The target is an anti-sigma factor antagonist, a member of a protein family that helps regulate bacterial transcription. Its binding site is a largely helical, mostly hydrophobic surface that also includes a few loop residues and charged side chains.

Target sequence: MIHSTPHSHDITVVRPGVERLTAINAKTFKEEVGALVEAGAGRLVIDFKETTFLDSSGLGALTGVLKKIGHRGDLVVCGLSAEVEQLFRICRMDRVFTVYRDEASAIQALSEKA

Starting design, a 69-residue minibinder: PSKAEKIKVIEDKVDEIRKYVDEDNKERYDEFAKDFLEIAKSSPSNVLFKYYKAFKFGVSKHLGVDLNN

Here is the predicted structure of the unmutated complex.
Amino acid sequence: MIHSTPHSHDITVVRPGVERLTAINAKTFKEEVGALVEAGAGRLVIDFKETTFLDSSGLGALTGVLKKIGHRGDLVVCGLSAEVEQLFRICRMDRVFTVYRDEASAIQALSEKA
Amino acid sequence: PSKAEKIKVIEDKVDEIRKYVDEDNKERYDEFAKDFLEIAKSSPSNVLFKYYKAFKFGVSKHLGVDLNN
């Protein structure tokens, strides 16, 4: 389901692999990203460029991955559509996740923290 | 149902949730709810209950309220 791409500085970019992240696939998303974390991925960029619909199940999966990566890791998001960005504001997830405009910006920011 | 009817339903639900919010968090809840309701009132009718579910998710995560219904 997910598409992951390793980058320098131990950064992994993840695309959910679905246009809509909802109850149908949120558990699978959480499990697959969780497996990356368990395999040692500590710096994740979740790129929503092609995922333009999100509901509370998808939000729950995203926060579940954040909890799994823990204090020692980094999980950031990028590429939010206007609609997904509004959902982040409504549930105040923009106070939990650092949001970047695009993948390149997120990678640069994480690389500078290394 | 009309947008106005949906907003009334949502306002009633927001008032009900407040009863379960810890006293120490009621001020934070009221600010959270005010911001949400302003967005809801300016939004298309067909997204209102989706936005309400996102609001409930946020309340649960930030204020620790169990909203299992």

All structures and outcomes here are computed, and none has been measured. The binder's second helix meets target Ile90, Cys91 and Arg92, while its third spans a wider area that includes target Phe53, Leu59, Glu83, Leu87 and Met93. Each variant makes one substitution in the template, meaning the best design so far.

Problem: Binder Lys50, in the third helix, rests against target Phe53 and Leu87 and hydrogen-bonds to the backbone of target Leu54. What does Lys50Tyr do?

Solution: It is predicted to be very harmful, and the starting design remains the template. The variant has no reliable binding pose. A rigid ring probably cannot reproduce the way lysine lies along hydrophobic neighbours while reaching a backbone oxygen.

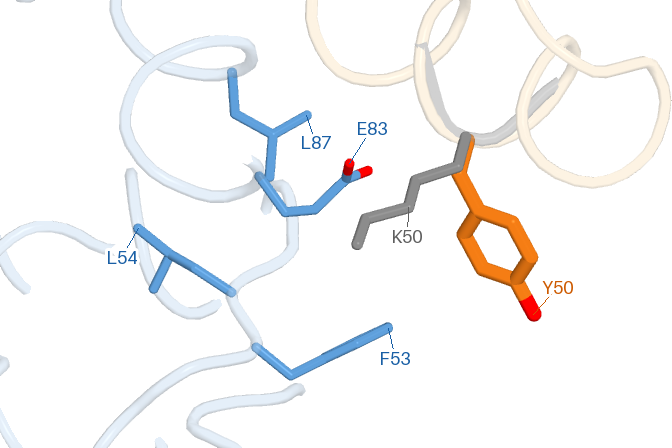
Lys50Tyr is overlaid on the template's pose, with the old side chain gray, the new one orange and target Phe53, Leu54, Glu83 and Leu87 blue. Only one of the repeated predictions is pictured each time, with dashes for its possible hydrogen bonds; the text counts only contacts that most of the models share.

Problem: Next door, binder Tyr51 hydrogen-bonds to target Glu83 and lies against it and target Gln86, Leu87 and Ile90. How does Tyr51Gln fare?

Solution: The predicted harm is large, so tyrosine stays. No dependable pose emerges. Glutamine can form hydrogen bonds, but it likely lacks the reach and broad packing surface of tyrosine.

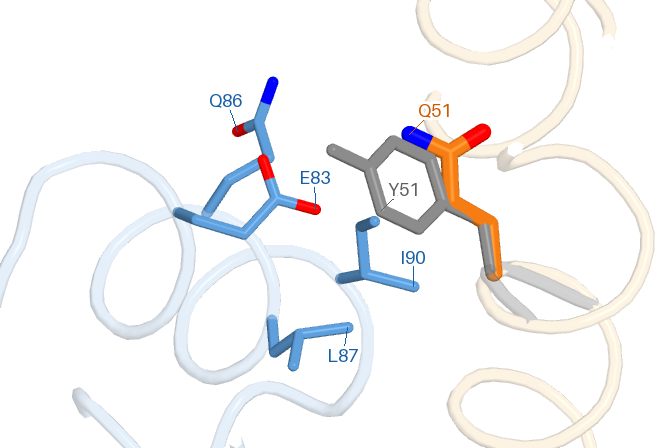
Tyr51Gln is overlaid on the template's pose beside target Glu83, Gln86, Leu87 and Ile90.

Problem: Binder Gly58, in the third helix, only grazes target Cys91. What follows from Gly58Leu?

Solution: This substitution is predicted to be severely harmful and is dropped. The binder can no longer be placed with confidence. Having no side chain, glycine may allow a close approach that leucine obstructs.

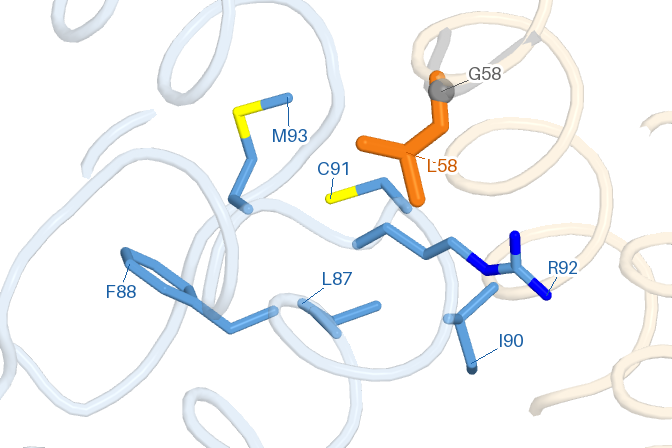
Gly58Leu is overlaid on the template's pose among target residues including Ile90, Cys91 and Met93.

Problem: Binder Phe55, on the same helix, makes marginal contact with target Ile90. What is the effect of Phe55Trp?

Solution: It is predicted to be harmless but brings no gain, so the template stands. Tryptophan is just as marginal against Ile90, suggesting that its extra bulk lies outside the interface. Binder Phe57 loses contact with target Cys91 at no evident cost.

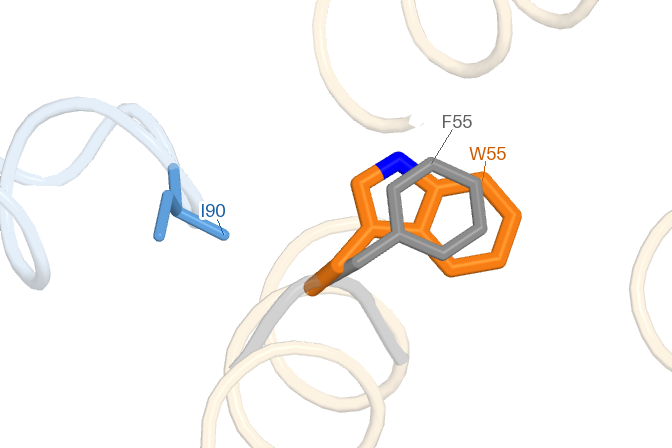
Phe55Trp is shown with target Ile90.

Problem: Binder Asp35, in the second helix, forms a salt bridge with target Arg92. How does Asp35Trp compare?

Solution: Tryptophan is predicted to be very harmful and is not kept. There is no trustworthy pose to inspect, but losing the negative charge that pairs with arginine is a plausible cause, as is the added bulk.

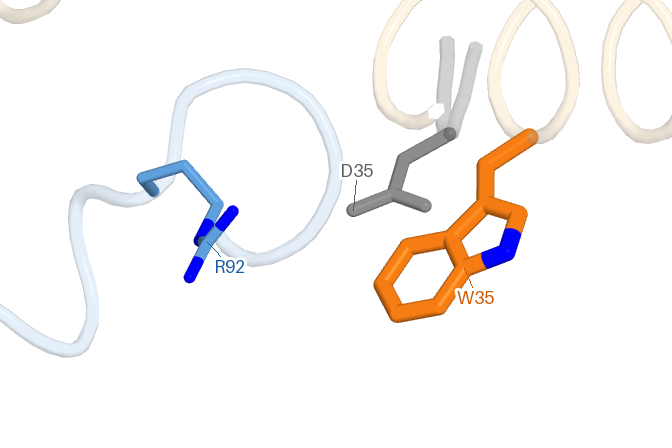
Asp35Trp is shown with target Arg92.

Problem: Binder Phe36, also in the second helix, leans on target Ile90. What happens with Phe36Gln?

Solution: The prediction is a strongly harmful change with no settled pose, and phenylalanine stays. A polar amide is presumably a poor replacement for a ring covering isoleucine's hydrocarbon side chain.

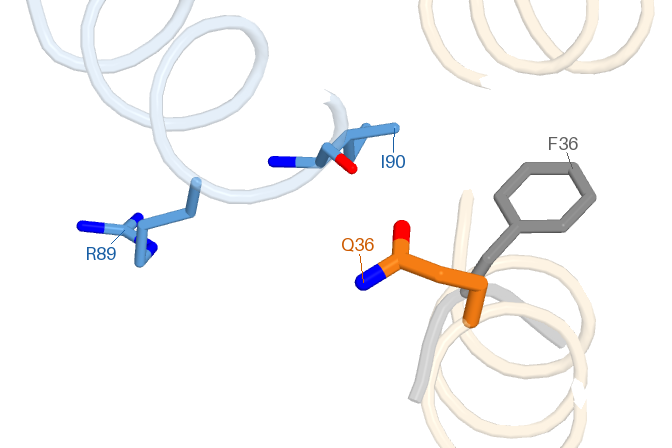
Phe36Gln is overlaid on the template's pose near target Arg89 and Ile90.

Problem: Return to binder Gly58 and its faint contact with target Cys91. What does Gly58Val do?

Solution: Valine, too, is predicted to be very harmful, so glycine remains. The pose is again uncertain. Two hydrophobic side chains of different size give the same result, which suggests that there is little room here.

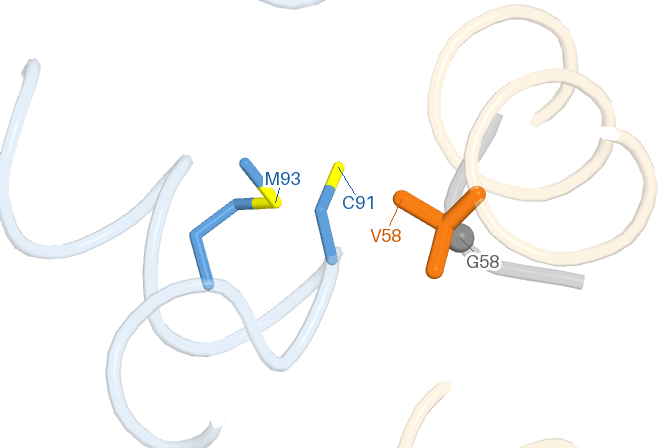
Gly58Val appears with target Cys91 and Met93.

Problem: Binder Val47, early in the third helix, brushes target Glu83. What comes of Val47Ile?

Solution: It is predicted to be harmful, though less drastically, and is set aside. Isoleucine still only brushes Glu83, but binder Tyr51 loses its hydrogen bond to that residue. The extra carbon may disturb this neighbouring pair.

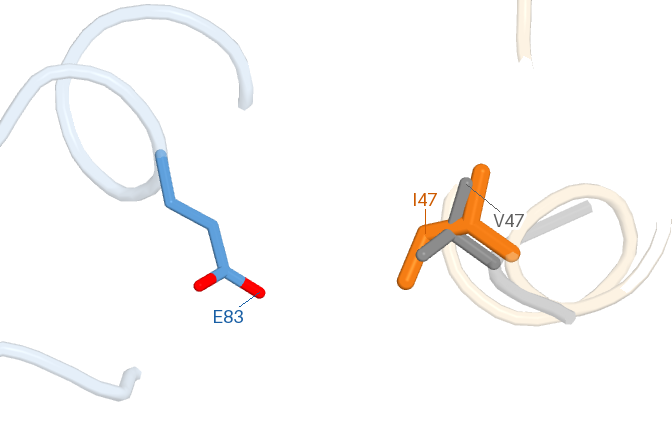
Val47Ile appears with target Glu83.

Problem: Binder Phe57, in the third helix, nestles among target Leu59, Gly60, Thr63, Cys91 and Met93. How does Phe57Tyr fare?

Solution: The added hydroxyl is predicted to be very harmful, and the template is unchanged. Tyrosine hydrogen-bonds to target Thr63 and the Leu59 backbone and still touches Leu59 and Gly60, but it gives up Cys91 and Met93. The new bonds apparently do not repay the lost packing and the cost of burying a polar group.

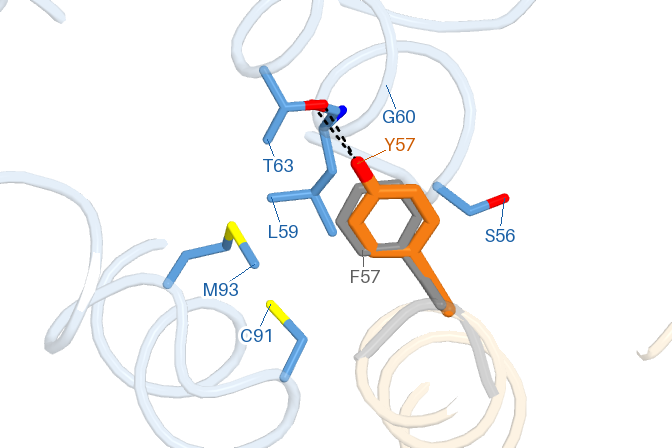
Phe57Tyr is drawn among target Ser56, Leu59, Gly60, Thr63, Cys91 and Met93.

Problem: Binder Glu31, in the second helix, has only glancing contact with target Arg92. What does Glu31Gln change?

Solution: Removing the charge is predicted to be harmless, with no benefit either, so glutamate stays. Glutamine is equally loose against Arg92, and there was probably no steady salt bridge to lose.

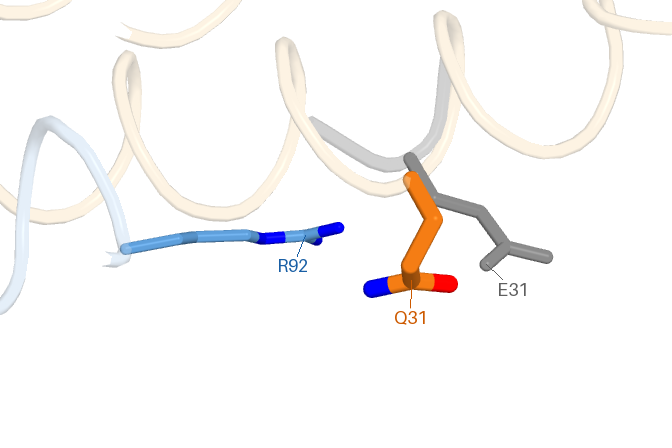
Glu31Gln is drawn beside target Arg92.

Problem: Binder Tyr51 offers its hydroxyl to target Glu83 while packing against target Glu83, Gln86, Leu87 and Ile90. What is the effect of Tyr51Phe?

Solution: It is predicted to be highly harmful and is discarded. Although only the hydroxyl is removed, no reliable pose remains. Together with Tyr51Gln, this suggests that the position needs a hydrogen-bond donor held at the end of a ring.

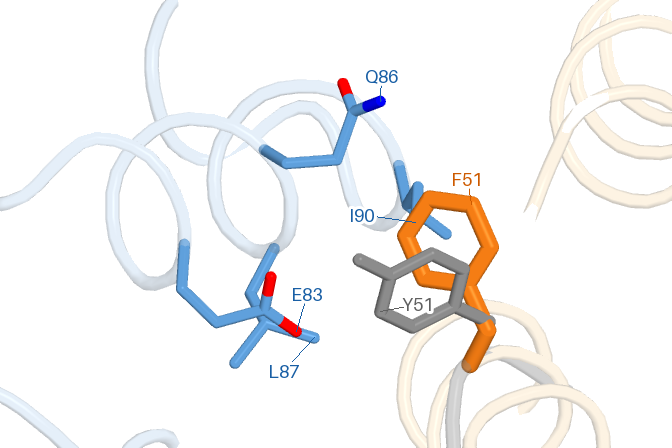
Tyr51Phe is overlaid on the template's pose beside target Glu83, Gln86, Leu87 and Ile90.

Problem: Binder His62, late in the third helix, hydrogen-bonds to the backbone of target Cys91 and Arg92 and touches target Arg92 and Met93. How does His62Phe compare?

Solution: Large harm is predicted, so histidine is retained. Phenylalanine contacts target Arg92, Met93 and Val96, and binder Lys61 now rests on target Thr63, but the backbone hydrogen bonds are gone. Those bonds seem to matter more than the added packing.

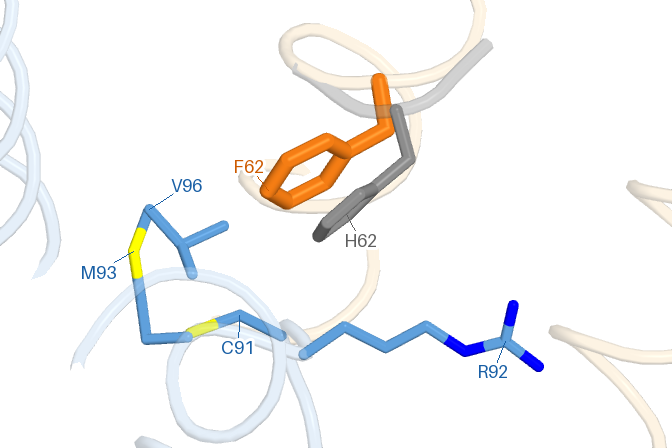
His62Phe is shown with target Cys91, Arg92, Met93 and Val96.

Problem: Binder Glu31 still only skims target Arg92. What happens with Glu31Asp?

Solution: The substitution is predicted to be helpful, and this variant becomes the template. Asp31 forms a salt bridge with Arg92, joining binder Asp35. The shorter, less flexible side chain likely holds its charge in a better position, which fits the earlier finding that glutamate's charge is dispensable.

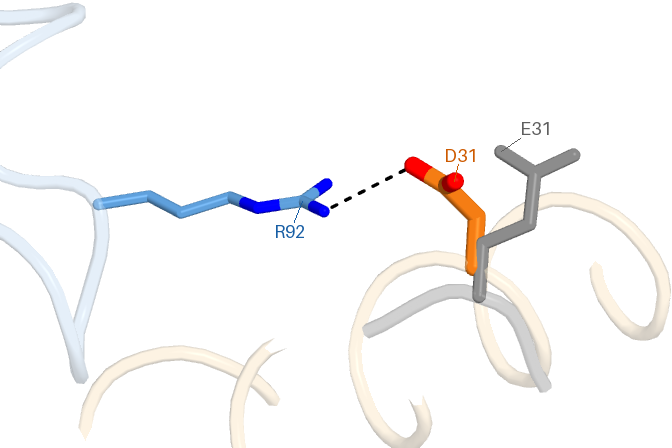
Glu31Asp is shown with target Arg92.

Problem: In this template, binder Lys61 on the third helix lightly touches target Thr63 and Met93. What does Lys61Phe do?

Solution: Phenylalanine is predicted to be helpful and is carried forward with Asp31. Its ring settles against target Thr63, Met93 and Val96, although binder Phe57 loses contact with target Cys91. The gain probably comes from covering a mostly nonpolar patch poorly suited to lysine's charged tip.

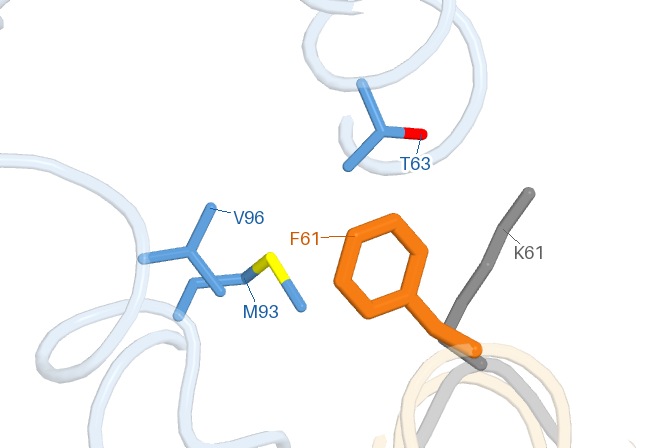
Lys61Phe appears with target Thr63, Met93 and Val96.

Problem: Binder Phe32, in the second helix, sits against target Cys91 and Arg92. What follows from Phe32Met?

Solution: The change is predicted to be harmless but no improvement, and it is not adopted. Methionine keeps only the Arg92 contact, and binder Phe36 comes away from target Ile90. The contacts do not explain why these losses cost so little.

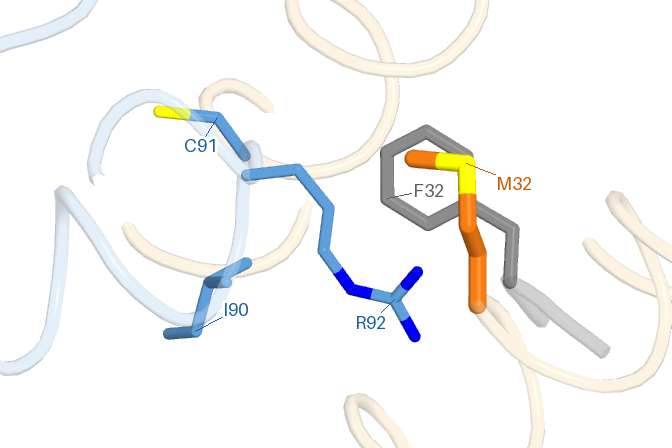
Phe32Met appears with target Ile90, Cys91 and Arg92.

Problem: Binder Phe61 covers target Thr63, Met93 and Val96. How does Phe61Leu fare?

Solution: Leucine is predicted to be harmful, so phenylalanine stays. The smaller side chain reaches only Thr63, and binder His62 loses its packing against target Met93. Hydrophobicity alone seems insufficient, since neither leucine nor lysine spans the patch as the broad ring does.

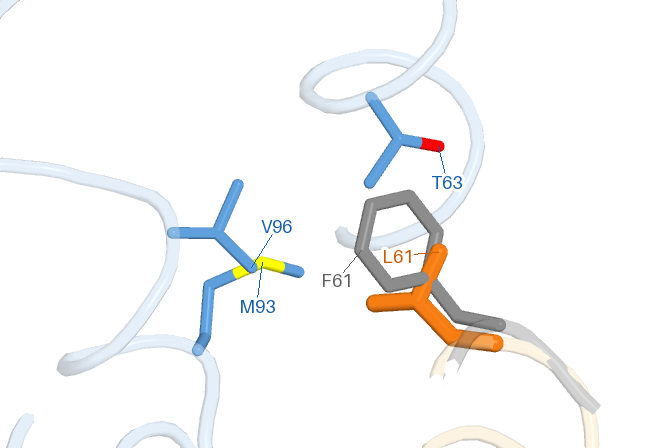
Phe61Leu is drawn with target Thr63, Met93 and Val96.

Problem: Binder Lys34, in the second helix, has no lasting contact with the target. What is the effect of Lys34Ala?

Solution: The predicted effect is neutral, and the template is kept. Alanine makes no consistent contact either, so this position probably contributes little to the interface.

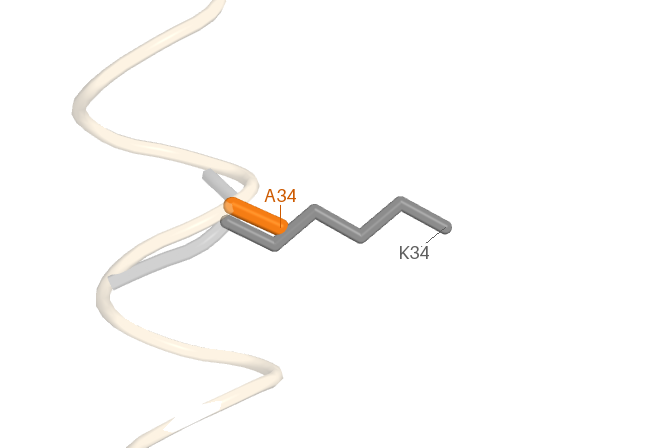
Lys34Ala is shown with no target residue near enough to draw.

The best design overall carries Glu31Asp and Lys61Phe. It has a confidently modelled interface and is predicted to be far better than the starting design.

Final sequence: PSKAEKIKVIEDKVDEIRKYVDEDNKERYDDFAKDFLEIAKSSPSNVLFKYYKAFKFGVSFHLGVDLNN

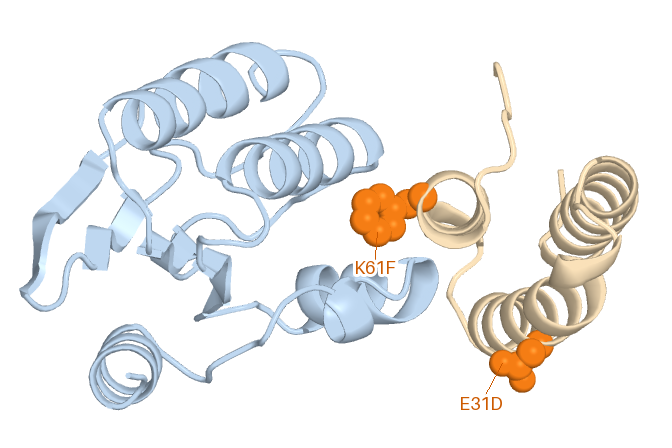
The whole final complex has the target in pale blue and the binder in pale orange, with the side chains changed by Glu31Asp and Lys61Phe as orange spheres.

Against this target, the predictions favor aromatic packing combined with precisely placed polar groups. On the binder's second helix, that means aspartates at 31 and 35 to pair with target Arg92, and hydrophobic Phe36 and Ile39 over target Ile90, though Ile39 is untested. Binder position 32 accepts phenylalanine or methionine.

On the third helix, they favor Lys50, which in the final model bonds to the backbone of target Leu54 and forms a salt bridge with target Glu83. Binder Tyr51 appears to need both ring and hydroxyl, and binder His62 its hydrogen bonds to the target backbone. Phenylalanines at binder positions 57 and 61 cover the surface formed by target Leu59, Gly60, Thr63, Met93 and Val96.

The predictions argue against enlarging binder Gly58 or Val47, adding polarity at 36 or 57, shrinking Phe61, or trading an established hydrogen bond or salt bridge for an aromatic ring. The substitutions tried at peripheral binder positions 34 and 55 are tolerated but offer no predicted gain.